Side-chain swaps in a minibinder against a Sphingorhabdus DUF4188 domain-containing protein

The target is a DUF4188 domain-containing protein from Sphingorhabdus, or possibly one domain of it: MNEIYEGRWIARLDEPFVVLLIGIRINKPWHIHRWLPLVFQMSQMLRELNDNGDPGFLGGQTWFGRTTVLIQYWRSMEDLERYSTAKLPNRTPAWATFNEAVKATDSVGAYHELYAIEQGSYDNAFINMPRTLFSSVAPIRAVDDDSPFSGPSMAHGSRLSGPAPRFWGF

The starting binder is: METVEEAYKKYVEYVREKEKNGEDDDELLEKAFNKFVKSIAKIMKKTGLTIEEVLSIMQDALNEL

Folding the sequences together gives this model.
């Protein structure tokens, strides 16, 4: 059983890092022959990264569904770029053809988002959670219950004001 | 009992035939897909196969086609 960290916790890394979100959407599930190889290729690439690692890779998680989300944390943009361009010797041709397969049909969508994160530019909260996502790759600490639940001010000091965004209403 | 490989090969050959003939209407294919999914669910319940094992069997079968 994954250990649950009861109460409110925050995760903070005292250096810059990069967040990569990447995934696919199965637009037409009945076209199994079009999306199944891509799911398999993505799973293979994730296993190779998890098994072999990289000095710049901090960790990642995948949520599978009709829209798959793979979230990766890297120490720097340069580390991510170096990994992406260096190509491991046993890397399959499927990686090189992934974007081509998606462009060839509307059966599958693909996306990625890449964020360079400056120190102190973010906030988070993990309440009654195991270590997951950023809390699995950065030091965590418990915070008092009277900390603002509605705002990100604990990670960025006190200059954030006004009502919390809707997604922080937990 | 029908195996995952047999069920999947019949399904993908059906879809490819419809695509080849220009008869690949999304509503038609979705109905066939739902029937296929129900068949796989029954096989998984009886055999104890995991979804990962099923997907691997399907990918191997697809590589043969």
């Amino acid at each position: 059983m994954n250990e649950i960290y009861e109460g409110r916790w925050i995760a903070r890394l005292d250096e810059p890092f990069v967040v990569l979100l990447i995934g696919i959407r199965i637009n037409k599930p009945w076209h199994i022959h079009r999306w199944l190889p891509l799911v398999f290729q993505m799973s293979q690439m994730l296993r190779e990264l998890n098994d072999n690692g990289d000095p710049g890779f901090l960790g990642g998680q995948t949520w599978f569904g009709r829209t798959t989300v793979l979230i990766q944390y890297w120490r720097s943009m340069e580390d991510l770029e170096r990994y992406s361009t260096a190509k491991l010797p046993n890397r399959t041709p499927a990686w090189a053809t992934f974007n081509e397969a998606v462009k060839a049909t509307d059966s599958v969508g693909a996306y990625h988002e890449l964020y360079a994160i400056e120190q102190g530019s973010y906030d988070n909260a993990f309440i009654n959670m195991p270590r997951t996502l950023f809390s699995s790759v950065a030091p965590i600490r418990a915070v008092d219950d009277d900390s603002p639940f509605s705002g990100p001010s604990m990670a960025h000091g006190s200059r954030l004001s006004g009502p919390a965004p809707r997604f922080w209403g937990f | 009992m029908e195996t995952v490989e047999e069920a999947y090969k019949k399904y993908v050959e059906y879809v490819r035939e419809k695509e080849k003939n220009g008869e690949d209407d999304d509503e038609l294919l979705e109905k066939a897909f739902n029937k296929f999914v129900k068949s796989i669910a029954k096989i998984m319940k009886k055999t104890g196969l995991t979804i990962e094992e099923v997907l691997s069997i399907m990918q191997d079968a697809l590589n043969e086609l």

All structures and effects here are computed predictions, and none rests on a binding measurement.

The first variant changes the binder's tyrosine 8 to arginine and valine 15 to glycine. Tyr8 packs on the target's Ile32, while Val15 grazes its Trp30 and His33. The pair is expected to reduce affinity greatly, so the starting design remains the current lead. No reliable binding pose emerges. Arginine may suit a hydrophobic partner poorly, and glycine may loosen the first helix.

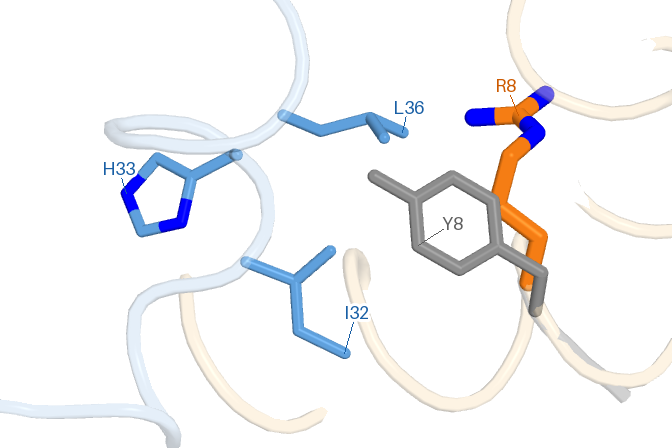
Tyrosine 8 to arginine, overlaid on the starting pose near target Ile32, His33 and Leu36, with the old side chain gray, the new one orange and target residues blue. Here and below, any dashes link polar atoms that lie close in one sampled model; the description keeps to bonds found in a majority of the models.

Next come tyrosine 8 to phenylalanine and leucine 29 to phenylalanine, replacing side chains that rest on the target's Ile32 and Trp30, respectively. This variant outperforms the start in silico and becomes the current lead. Both contacts persist in a shifted pose, and Phe8 also reaches target Leu36. Shedding a hydroxyl may suit this nonpolar patch, though either swap could supply the gain.

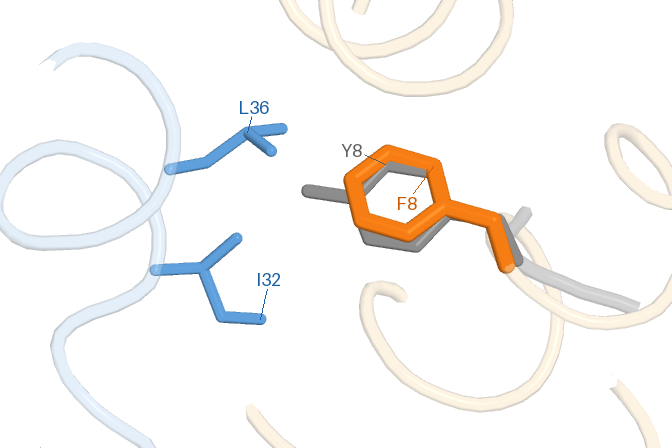
Tyrosine 8 to phenylalanine beside target Ile32 and Leu36.

In the binder's third helix, Glu52 packs against the target's Arg47 and forms a salt bridge with it. Swapping glutamate 52 to tyrosine is expected to reduce affinity, and the swap is dropped. The pose moves and Tyr52 finds no lasting partner, suggesting that a neutral ring cannot replace the charge pairing.

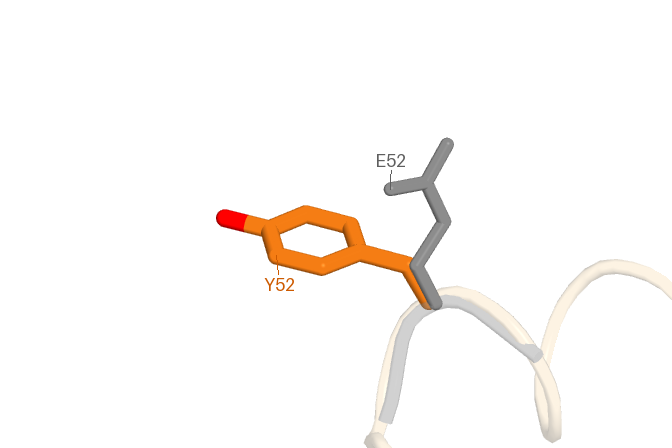
Glutamate 52 to tyrosine, with no target residue near enough to draw.

Isoleucine 51 to glutamate alters the neighboring binder residue, which lies against the target's Phe64 and Phe170. The variant underperforms the current lead in silico. Glu51 keeps only Phe64 as the binder shifts, probably because a carboxylate is costly to place among aromatic rings.

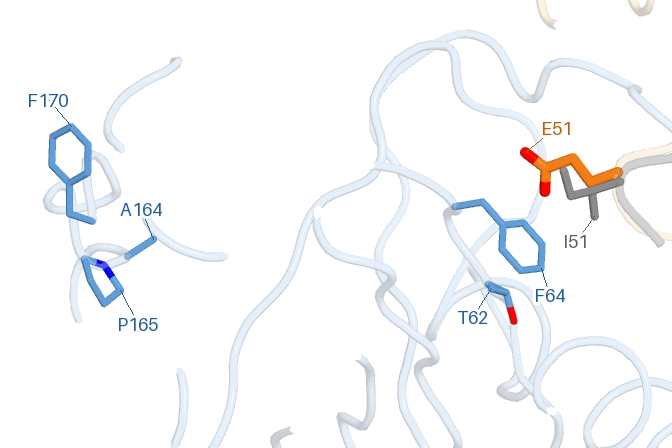
Isoleucine 51 to glutamate near target Thr62, Phe64 and Phe170.

Glutamate 19 to alanine is paired with leucine 55 to isoleucine. Glu19 only brushes the target's Trp30, and Leu55 packs on its Val39 and Phe40. A large reduction in affinity is expected, and neither swap is kept. Ala19 settles on Trp30 and Ile55 retains leucine's partners, but the pose shifts and the salt bridge from binder Glu52 to target Arg47 breaks. Which swap is responsible is unclear.

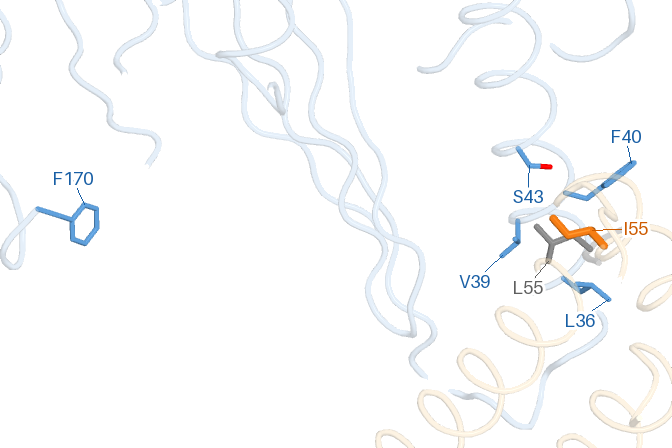
Leucine 55 to isoleucine among target Leu36, Val39, Phe40 and Ser43.

Another variant takes glycine 48 to tyrosine, at a loop position with no steady target contact, and glutamate 52 to glutamine, at the salt bridge to target Arg47. In silico, it underperforms the current lead. Tyr48 gains no partner. Gln52 still touches Arg47 and hydrogen-bonds to the backbone of target Ser43, but has no charge to pair. That loss, or removing a flexible loop glycine, may explain the result.

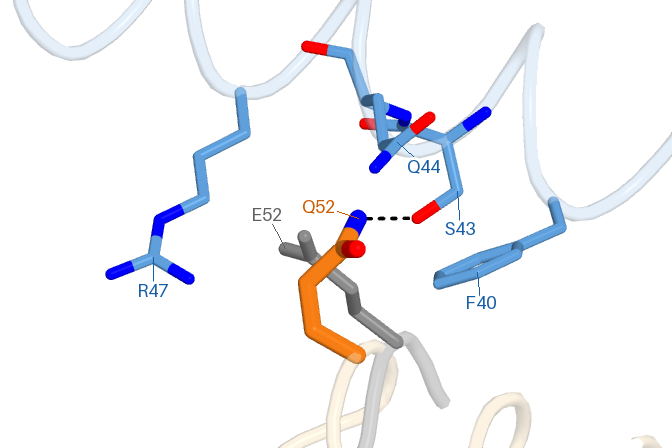
Glutamate 52 to glutamine near target Ser43, Gln44 and Arg47.

Threonine 50 to histidine and isoleucine 51 to alanine are made together. The loop residue Thr50 has no steady target contact, while Ile51 sits on the target's Phe64 and Phe170. The combination is expected to enhance affinity and becomes the current lead. His50 stays unengaged, but Ala51 packs on target Thr62 and Trp63. In the shifted pose, binder Phe36 and Ile40 reach target Phe64, although Glu52 loses its salt bridge. The smaller alanine may let the binder settle against this strand, but its effect is not separated from the histidine's.

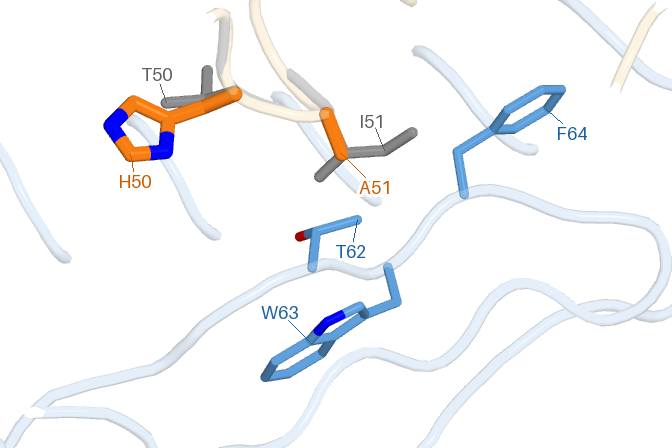
Isoleucine 51 to alanine and threonine 50 to histidine, with target Thr62, Trp63 and Phe64.

The binder's Glu52 now lies against target Ser43 and Arg47 and hydrogen-bonds to Thr62, while its Leu55 covers target Val39, Phe40 and Phe64. With glutamate 52 to arginine and leucine 55 to valine, the design underperforms by a wide margin in silico. The pose changes, Arg52 puts a positive charge near Arg47, and Val55 only skims target Leu36 and Phe40. Repulsion and lost packing both plausibly contribute.

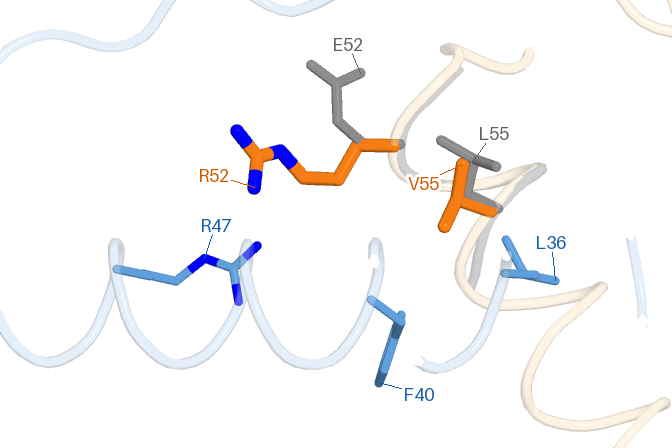
Glutamate 52 to arginine and leucine 55 to valine, with target Leu36, Phe40 and Arg47.

In the binder's second helix, phenylalanine 36 to aspartate replaces a ring that packs on the target's Phe64. Affinity is expected to fall sharply, so Phe36 stays. Asp36 holds no target contact and the binder shifts. A short, charged side chain presumably cannot stand in for ring-to-ring packing.

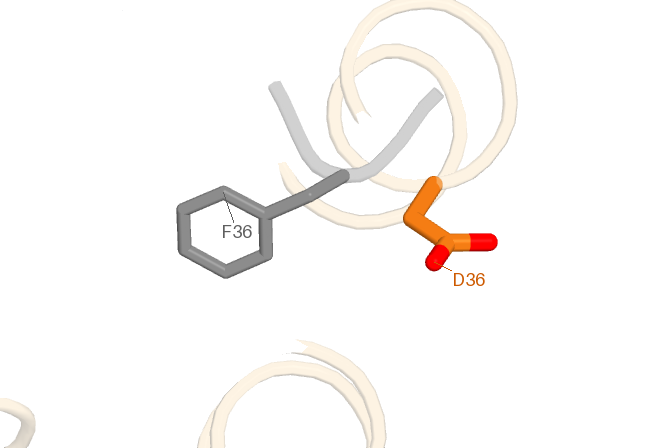
Phenylalanine 36 to aspartate, with no target residue within drawing range.

Valine 15 to tyrosine and serine 56 to tryptophan enlarge two binder residues. Val15 touches the target's Trp30 and Ile32, and Ser56 just reaches its Phe40. The variant falls far short of the current lead in silico. Tyr15 packs on target Pro29 and Trp30, and Trp56 on Phe40, yet binder Phe36 and Ile40 lose target Phe64. Added bulk may gain local contacts at the expense of packing elsewhere.

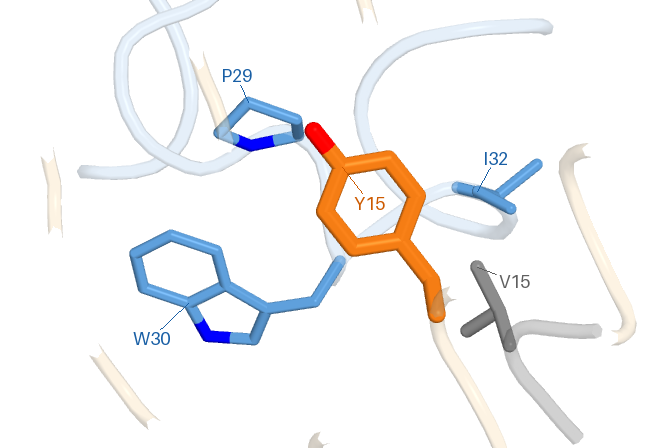
Valine 15 to tyrosine beside target Pro29, Trp30 and Ile32.

The binder's Met58 nestles against the target's Trp35, Leu36 and Phe64. Methionine 58 to isoleucine is expected to reduce affinity severely and is set aside. The variant cannot be placed on the target with confidence. This site may need methionine's long, flexible chain, which isoleucine, branched next to the backbone, cannot mimic.

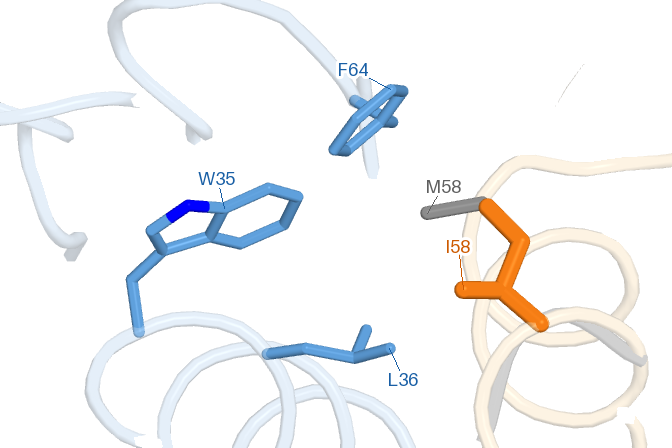
Methionine 58 to isoleucine, overlaid on the earlier pose near target Trp35, Leu36 and Phe64.

Leucine 55 to isoleucine returns, this time alone, at the position touching target Val39, Phe40 and Phe64. It outperforms the current lead in silico and takes its place. Ile55 keeps those partners and adds target Ser43, suggesting a better fit, although binder Ile40 and Met58 lose target Phe64 and Trp35, respectively. The earlier setback with Ile55 may reflect the accompanying Ala19, or the different pose before His50 and Ala51 arrived.

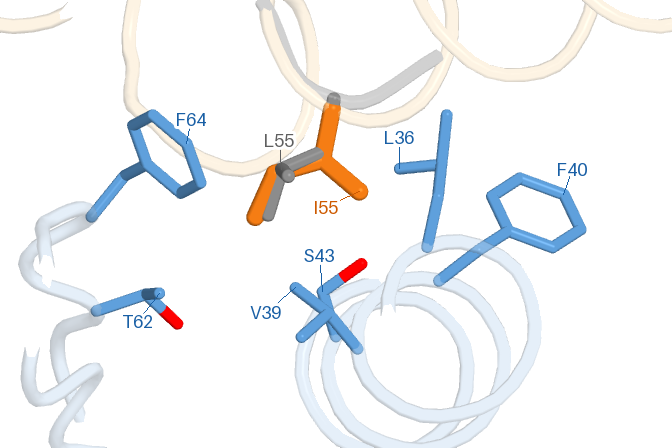
Leucine 55 to isoleucine among target Val39, Phe40, Ser43 and Phe64.

Phenylalanine 29 to tyrosine comes with glutamate 30 to isoleucine. The binder's Phe29 rests on target Trp30, and its Glu30 touches target Pro29 and forms a salt bridge with Arg66. The swaps are expected to reduce affinity greatly and are not carried forward. With no dependable pose to inspect, the lost charge and the added hydroxyl both remain possible causes.

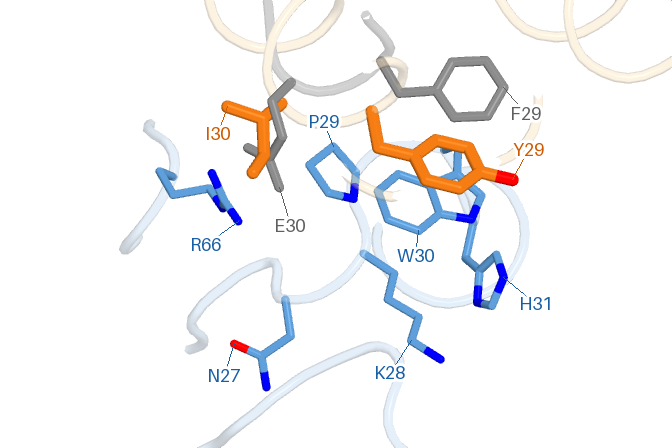
Glutamate 30 to isoleucine and phenylalanine 29 to tyrosine, overlaid on the earlier pose near target Pro29, Trp30 and Arg66.

Glutamate 30 to glycine alters that same partner of target Pro29 and Arg66, while phenylalanine 36 to methionine replaces the ring on target Phe64. In silico, this variant underperforms badly. The binder moves, Gly30 merely grazes target Trp30, and Met36 has no steady contact. Losing the salt bridge or the ring could account for this, as could glycine weakening the helix.

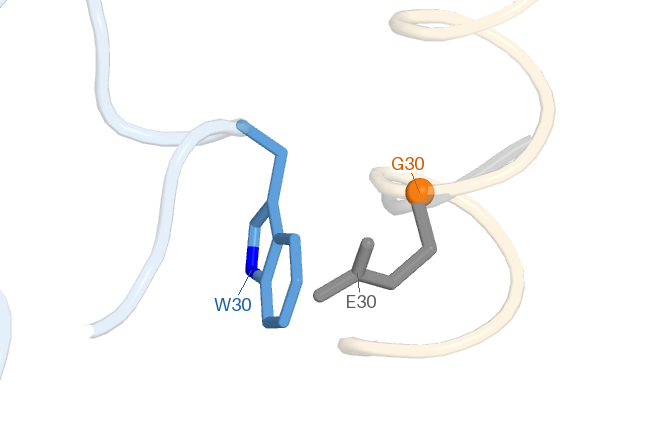
Glutamate 30 to glycine beside target Trp30.

Phenylalanine 8 to methionine is combined with glutamate 52 to aspartate. Phe8 packs on the target's Ile32 and Leu36, while Glu52 touches its Arg47 and hydrogen-bonds to its Thr62. The expected loss of affinity is large, and the current lead stands. No trustworthy pose is found. Aspartate keeps the charge but may be too short, and methionine lacks the ring's broad face.

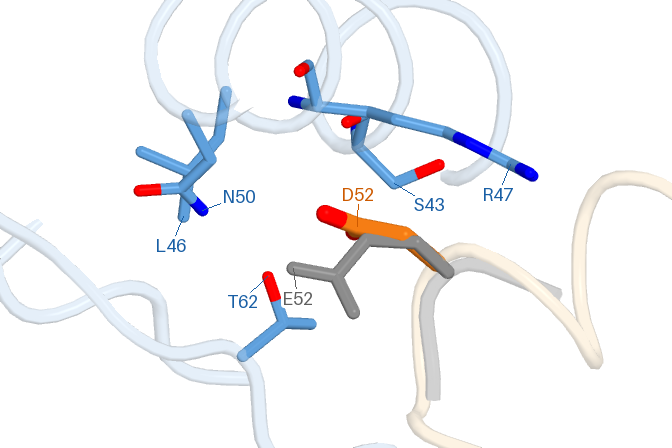
Glutamate 52 to aspartate, overlaid on the earlier pose near target Ser43, Arg47 and Thr62.

Isoleucine 55 to phenylalanine accompanies leucine 62 to methionine. Ile55 contacts the target's Val39, Phe40, Ser43 and Phe64, and Leu62 its Ile32 and Leu36. The variant underperforms in silico and is dropped. Both positions keep their partners and Phe55 adds target Thr68, but binder Ala51, Glu52 and Met58 lose their packing on target Trp63, Thr62 and Phe64, respectively. The larger ring may crowd its neighbors, though Met62 could share responsibility.

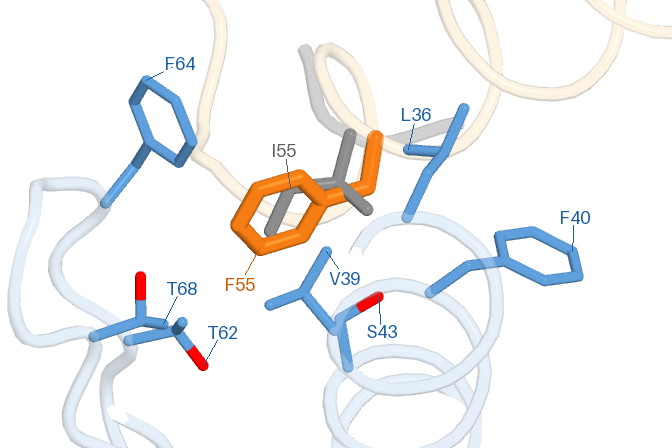
Isoleucine 55 to phenylalanine among target Val39, Phe40, Phe64 and Thr68.

The best design overall carries Phe8, Phe29, His50, Ala51 and Ile55. It far outperforms the start in silico and has a confidently predicted interface. Its sequence is: METVEEAFKKYVEYVREKEKNGEDDDELFEKAFNKFVKSIAKIMKKTGLHAEEVISIMQDALNEL

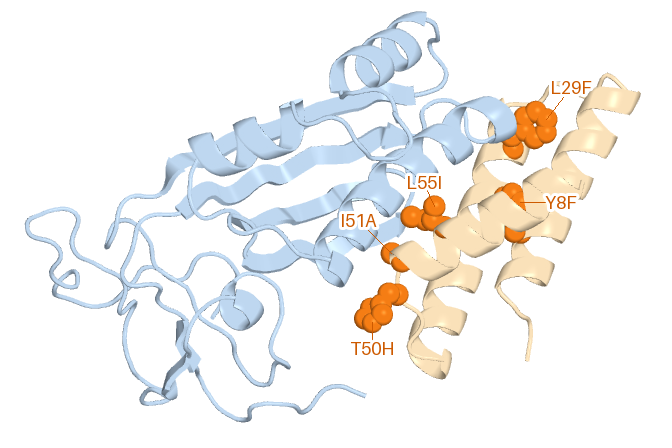
The final complex, with the target pale blue, the binder pale orange and side chains that differ from the start as orange spheres.

The predictions favor a mostly hydrophobic binder face with closely fitted side chains. Phe8 and Leu62 cover the target's Ile32 and Leu36, Phe29 meets its Trp30, and Phe33 lies against its Ile26, Pro29 and Trp35. Around target Phe64, the preferred binder residues are an aromatic Phe36, a flexible Met58 and a medium-sized Ile55, which also reaches target Val39 and Phe40. A small Ala51, introduced alongside His50, fits against target Thr62 and Trp63.

On the polar side, the predictions favor keeping binder Glu30 opposite target Arg66, and Glu52 beside target Thr62 and Arg47, though much of this evidence comes from paired swaps. They disfavor charges at binder positions 36 and 51 and isoleucine at 58. Less certainly, they also disfavor a positive charge near target Arg47, glycine in the contacting helices, and larger rings at binder positions 15, 55 and 56 that add contacts while others are lost.